Designing a nanobody against ParE toxin

The target is the ParE toxin of the parDE type II toxin-antitoxin system from Cyclonatronum.

Target sequence: MRVTFQPAAQKEMFESVAYYEQKDHGLGSKFLYEIDSTLSLISAYPESGTLLNAYARRVLLKGFPFGVVYRIYNNQIVILAIMHLRRKPNYWVKRS

Starting nanobody, numbered sequentially: EVQLVESGGGLVQAGGSLRLSCAASGFISRIITMTWYRQAPGKEREWVAAIDLNGHTNYADSVKGRFTISRDNSKNTVYLQMNSLKPEDTAVYYCNVRAITLDGELGSYWGQGTQVTVSS

Predicted complex (target, then binder):
């Protein structure tokens, strides 16, 4: 299933990659690998994520305090957030 | 759309060197990973080397110390410097790019391949 990022989600992902890479060499690359692995899981099993509301689902990232928040829309997976779990639970809900 | 153009293949004597290039073009927001694969006749496609957007590299054991992957982000181009070539390196070399397009789509894109032939 095709995967598309909302602009804010794309920005969150790359900012977090840069944060981890600046903190420790190669750590941003590990974060990115775990993101890509999680997106592959979602693409293969779109309904595997935990429902957060009527339309959005979440899969937790292995080894990082992040979740991939997404919806299924028009036979596509739309990434709504790459969310640090300490953020406000619903800050992304206005993203369509 | 995203298009890949590979170049730099050819015929070379054992012990020689070649430099492969793969240029990505199209409406690309960010390239995540660029990877070289190869496929010899009658064999499965083999992963060779990869470089990600942070410059982190990985190599297959069979090419470590002989091949060097690098990238030029300003040109969306990846290079494979192949030194100390052996007849066993003879294959079609394929470039793969994992990228997000300007419309936000995450995709995996392949080039058509470039032939490398190493004579004994």
């Amino acid at each position: 299933m095709r995967v598309t990022f909302q602009p804010a989600a794309q920005k969150e992902m790359f900012e977090s990659v840069a944060y981890y890479e600046q903190k420790d060499h190669g750590l941003g690359s590990k974060f990115l690998y775990e993101i890509d692995s999680t997106l592959s899981l979602i693409s293969a099993y779109p309904e595997s994520g935990t429902l957060l509301n009527a339309y959005a689902r979440r899969v937790l990232l292995k080894g990082f305090p992040f979740g991939v928040v997404y919806r299924i829309y028009n036979n596509q997976i739309v990434i709504l957030a790459i969310m640090h779990l300490r953020r406000k639970p619903n800050y992304w809900v206005k993203r369509s | 759309e995203v298009q890949l153009v590979e170049s730099g293949g050819g015929l070379v004597q054992a012990g020689g060197s070649l430099r492969l290039s793969c240029a990505a073009s199209g409406f690309i927001s960010r390239i995540i990973t660029m990877t070289w694969y190869r496929q010899a006749p009658g064999k499965e496609r083999e992963w060779v080397a990869a470089i990600d957007l942070n410059g982190h590299t990985n190599y297959a054991d069979s090419v470590k110390g002989r091949f060097t992957i690098s990238r030029d982000n300003s040109k969306n181009t990846v290079y494979l410097q192949m030194n100390s070539l052996k007849p066993e390196d003879t294959a079609v070399y394929y470039c793969n790019v994992r990228a997000i397009t300007l419309d936000g789509e995450l995709g995996s894109y392949w080039g058509q391949g470039t032939q490398v032939t190493v004579s004994s």

All structures and binding effects described here are computed, not measured.

Mutant 1. If His56Gln were made, binding would probably be severely compromised. In the binder's CDR2, His56 rests against target Ser29. With glutamine, no reliable pose emerges, so contacts cannot explain the loss. The starting design remains the parent sequence.

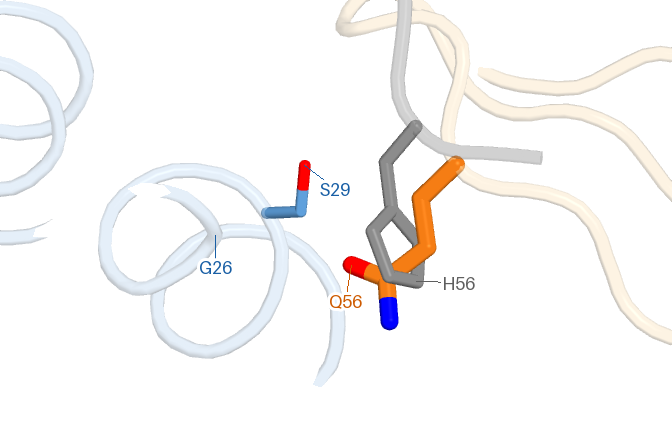
His56Gln near target Gly26 and Ser29, with the old side chain gray, the new one orange and target residues blue. Here and below, any dashes link polar atoms that lie close in one sampled model; the discussion ignores those that don't recur across predictions.

Mutant 2. If you make Leu106Phe, predicted binding stays about the same. This CDR3 residue keeps its backbone hydrogen bond to target Val3 and its packing against Phe5 and Leu39, while trading side-chain contact with Val3 for Asp36. The site appears to accept either hydrophobic residue, and Leu106 is retained.

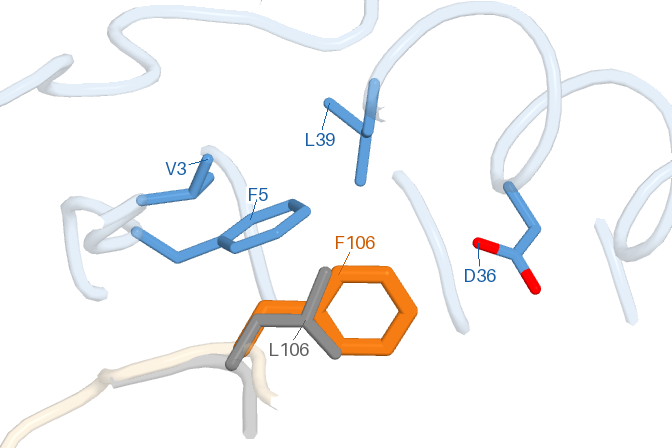
Leu106Phe with target Val3, Phe5, Asp36 and Leu39.

Mutant 3. With His56Arg/Leu102Arg, the binder's computed affinity holds roughly steady. Arginine at 56 lies against target Ser29 as histidine did, and CDR3 position 102 makes no lasting contact in either form. The added charges seem to find no partner, and neither is kept.

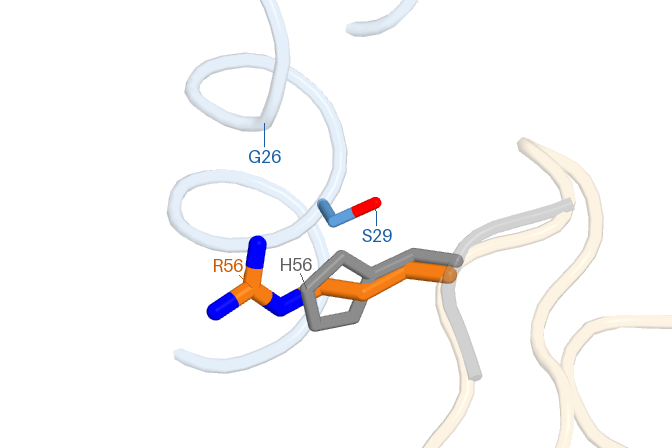
His56Arg beside target Gly26 and Ser29.

Mutant 4. The Asp52Glu variant is predicted to lose much of its affinity. Both acids hydrogen-bond from CDR2 to target Ser29, so the contacts leave the drop unexplained, although the longer side chain may fit less comfortably. Asp52 stays.

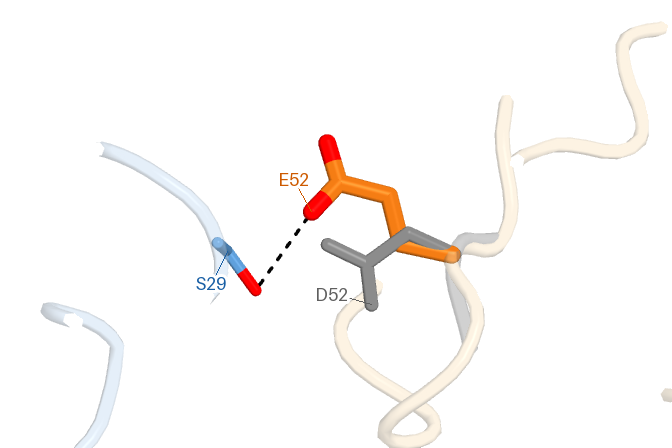
Asp52Glu beside target Ser29.

Mutant 5. If Arg98Glu/Leu106Phe were introduced, binding would probably be greatly weakened. CDR3 Arg98 forms a salt bridge with target Asp36, and glutamate would set like charges together. No dependable pose is found. Because Leu106Phe alone is tolerated, the charge reversal is the likely cause. The pair is rejected.

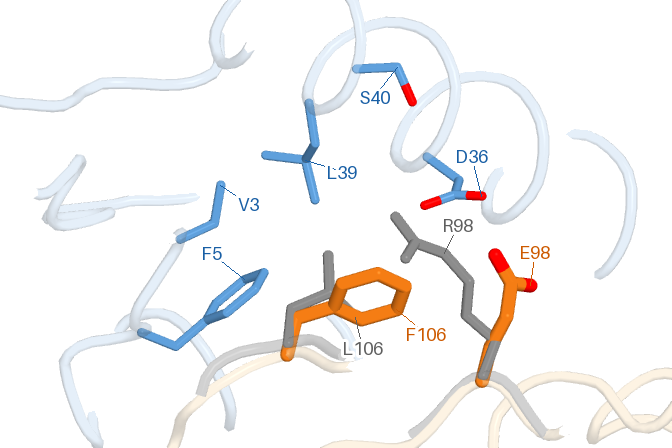
Arg98Glu/Leu106Phe overlaid on the parent's pose, with target Val3, Phe5, Asp36 and Leu39.

Mutant 6. If you make Arg98His, expected binding goes down sharply. Again the binder has no convincing pose. Histidine is shorter and mostly uncharged, which suggests that target Asp36 calls for a long, positive partner and that merely avoiding repulsion is insufficient. Arg98 stays.

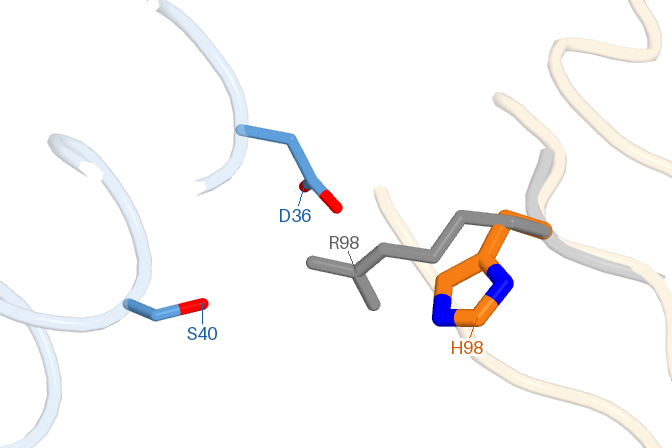
Arg98His overlaid on the parent's pose, near target Asp36 and Ser40.

Mutant 7. When Ile32Val is introduced, modelled affinity falls steeply. Both versions of this CDR1 residue touch target Leu32, so no lost contact accounts for the result. Valine, one carbon smaller, may fill the hydrophobic space less completely. Ile32 is retained.

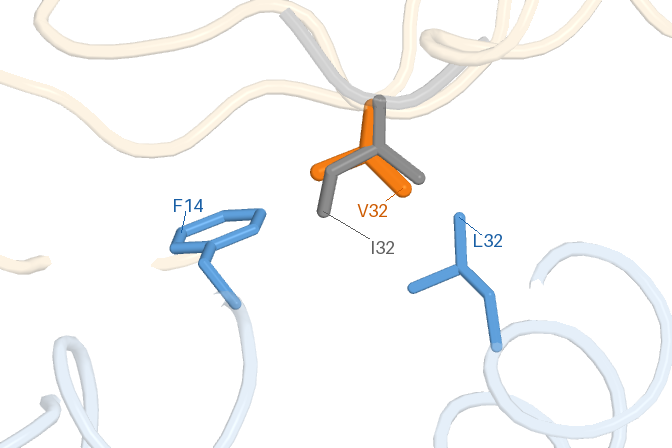
Ile32Val with target Phe14 and Leu32.

Mutant 8. The Asp52Phe/His56Val variant gains predicted affinity. Both CDR2 positions leave target Ser29: Phe52 lies against Val17, Glu21 and Gly28, and Val56 against Glu21. Binder Ile32 now reaches target Phe14, and binder Asn58 hydrogen-bonds to Glu21, although the bond from binder Ser29 to target Gln10 disappears. Nonpolar coverage of the target helix plausibly helps, but the two substitutions cannot be credited separately. This becomes the parent sequence.

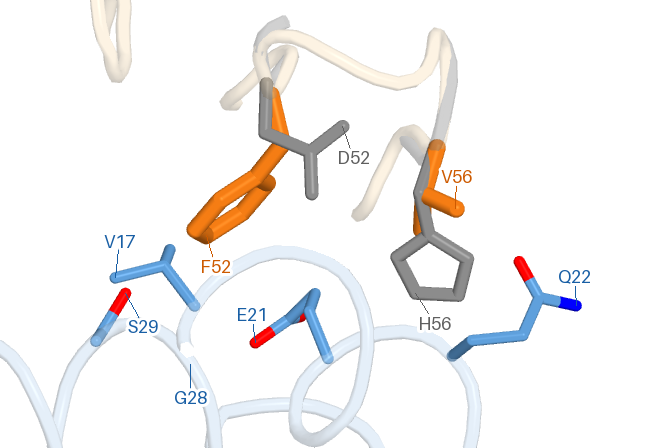
Asp52Phe/His56Val near target Val17, Glu21, Gly28 and Ser29, with the old binder overlaid on the new pose.

Mutant 9. If Phe52Leu were made in this parent, binding would probably suffer badly. The binder shifts, and Leu52 meets target Ser29 and Tyr33 instead of Val17, Glu21 and Gly28. Binder Ile32 loses target Phe14, and binder Asn58 loses its bond to Glu21. With these neighbors, leucine seems unable to hold CDR2 in place. Phe52 stays.

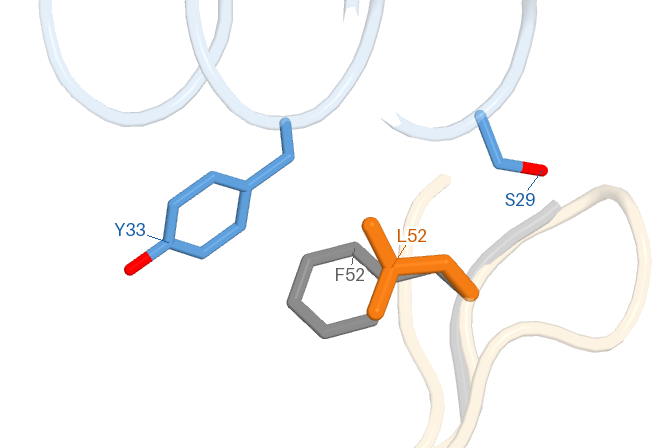
Phe52Leu with target Ser29 and Tyr33, the old binder overlaid on the new pose.

Mutant 10. If you make Arg30Leu, computed binding goes down a long way. CDR1 Arg30 lies against target Phe14, whereas leucine only grazes it, and binder Ile32 and Ile100 also lose that ring. Arginine's long chain may help organize this cluster, and it is retained.

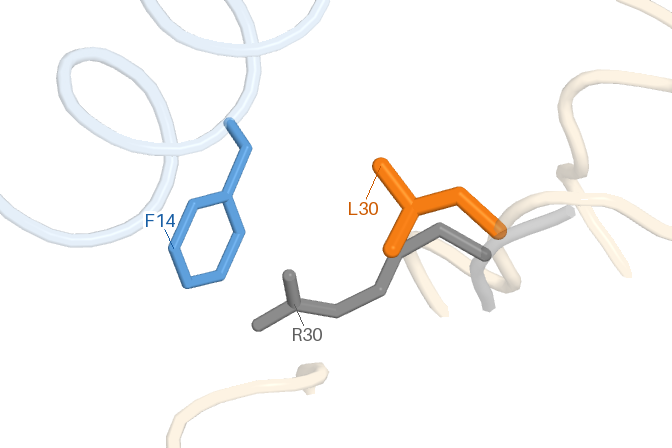
Arg30Leu beside target Phe14.

Mutant 11. With Arg30Tyr/Asn54Tyr/Asn58Tyr, the binder's predicted affinity falls. Tyr30 contacts target Met13, Phe14 and Leu32. In CDR2, Tyr54 exchanges a hydrogen bond to the target Ala18 backbone for packing on Val17 and Glu21, while Tyr58 gives up asparagine's bonds to Glu21 and His25. The pose moves, taking binder Phe52 off Val17 and Glu21. The new aromatic contacts apparently do not repay these losses, and the set is discarded.

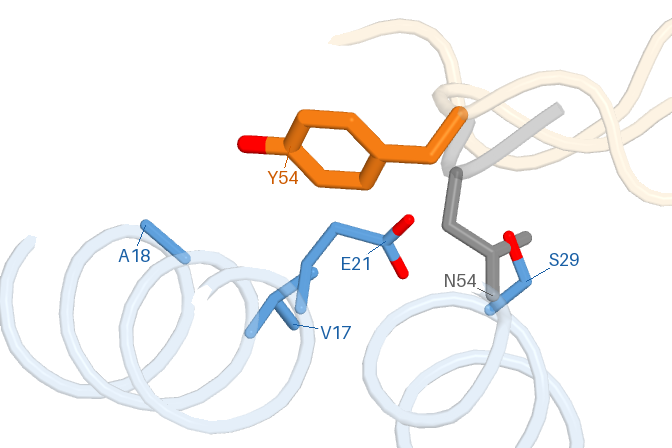
Asn54Tyr with target Val17, Ala18 and Glu21, the old binder overlaid on the new pose.

Mutant 12. The Asn58Tyr/Glu105Ile variant loses much of its modelled affinity. It replaces both the asparagine bonded to target Glu21 and His25 and the CDR3 glutamate paired with target Arg2, and it has no reliable pose. Either polar loss could be responsible. The parent sequence is unchanged.

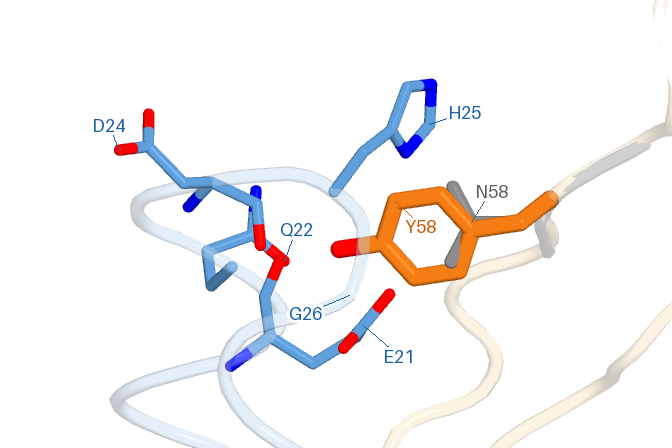
Asn58Tyr overlaid on the parent's pose, near target Glu21 and His25.

Mutant 13. If Asn58Ser were made, binding would probably be weakened. Serine keeps the hydrogen bond to target Glu21 and still touches His25, but no longer bonds to it. That missing bond may matter in this setting, and Asn58 stays.

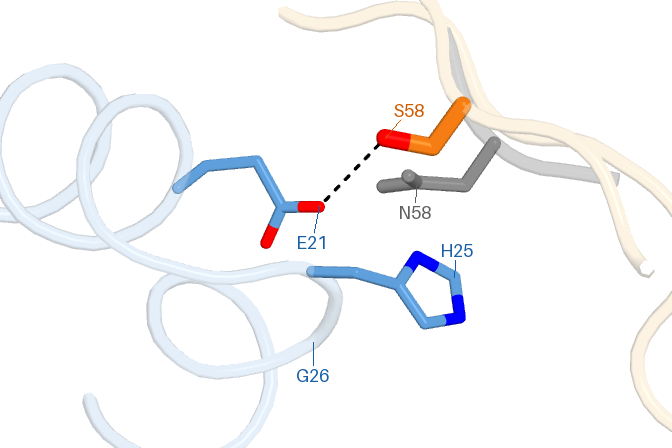
Asn58Ser with target Glu21, His25 and Gly26.

Mutant 14. If you make Leu53Phe, expected binding goes up. Leucine at this CDR2 position contacts target Phe14, while phenylalanine spans both Phe14 and Ala18, the latter no longer packed by binder Asn54. The larger ring probably covers this hydrophobic helix face better. The substitution joins the parent sequence.

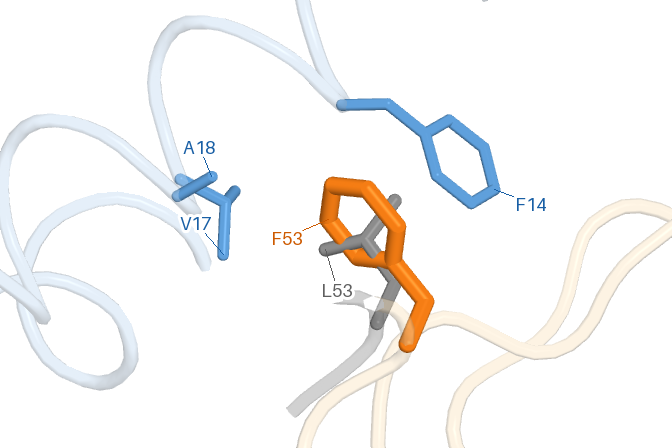
Leu53Phe with target Phe14, Val17 and Ala18.

Mutant 15. When Arg30Ile/Gly104Ile/Glu105Val is introduced, computed affinity falls sharply. No trustworthy pose remains. In the parent, Arg30 contacts target Phe14, CDR3 Gly104 forms a backbone hydrogen bond with target Phe5, and Glu105 pairs with target Arg2. Branched, nonpolar side chains could disturb any of these, and none is kept.

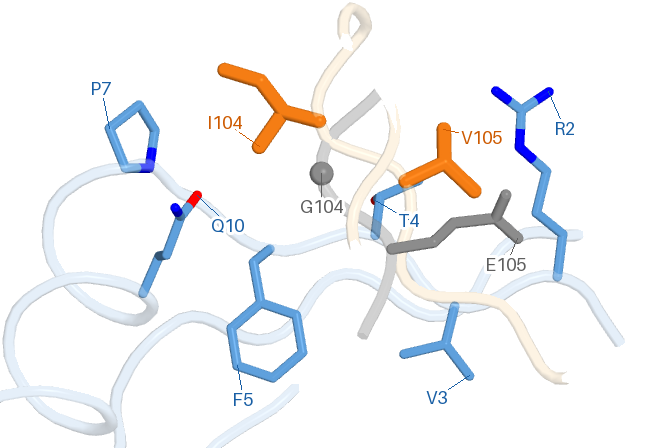
Gly104Ile/Glu105Val near target Arg2, Val3 and Phe5.

Mutant 16. The Phe52Leu/Asn58Ser/Ser108Asn variant gains predicted affinity. Leu52 contacts target Ala18 and Glu21, where phenylalanine touched Val17 and Glu21. Ser58 bonds to Glu21 but leaves His25, and CDR3 position 108, previously free, just brushes target Asp36. Binder Arg30 gains a hydrogen bond to target Gln10, Ile32 reaches Val17, and framework Trp47 meets Glu21. Phe52Leu and Asn58Ser each scored as losses alone, so their effects appear to depend on context, perhaps on each other, Phe53 or Asn108. All three are kept.

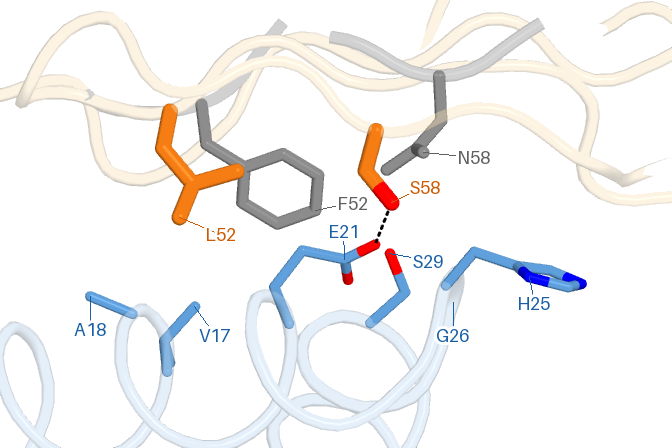
Phe52Leu/Asn58Ser with target Val17, Ala18, Glu21 and His25.

The best design carries Asp52Leu/Leu53Phe/His56Val/Asn58Ser/Ser108Asn. It has a confidently modelled interface and is predicted to bind far better than the starting nanobody.

Final sequence: EVQLVESGGGLVQAGGSLRLSCAASGFISRIITMTWYRQAPGKEREWVAAILFNGVTSYADSVKGRFTISRDNSKNTVYLQMNSLKPEDTAVYYCNVRAITLDGELGNYWGQGTQVTVSS

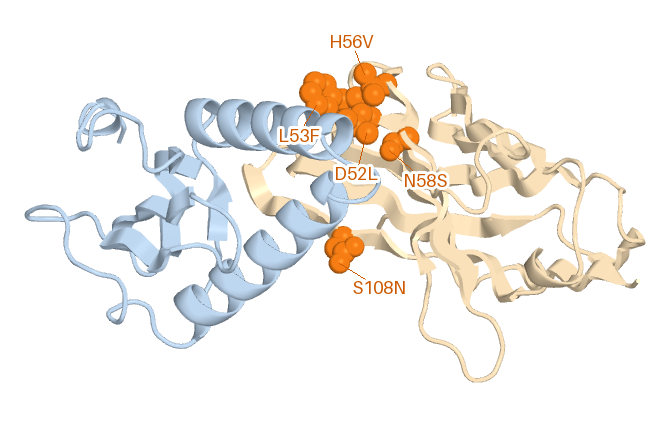
The final complex, with the target pale blue, the binder pale orange and side chains that differ from the start as orange spheres.

The predictions favor a binder that covers the helical surface of target Phe14, Val17, Ala18 and Leu32 with nonpolar side chains: isoleucine at 32 and 100, phenylalanine at 53, and the long chain of Arg30, which also bonds to target Gln10. Around target Glu21 and Gln22, they favor hydrophobic residues at binder positions 52 and 56 and a small hydrogen-bonding residue at 58, beside Trp47. The preferred sizes at 52 and 58 depend on their surroundings.

In CDR3, the favored designs keep Arg98 opposite target Asp36, Glu105 opposite target Arg2, Gly104 bonded to the backbone of target Phe5, and a hydrophobic residue at 106 against that ring. The predictions disfavor replacing Arg98 or Arg30, shortening Ile32, and, in the starting background, glutamate at 52 or glutamine at 56. Tyrosine at 58 and branched residues at 104 and 105 also look unfavorable, although they are tested only in combinations.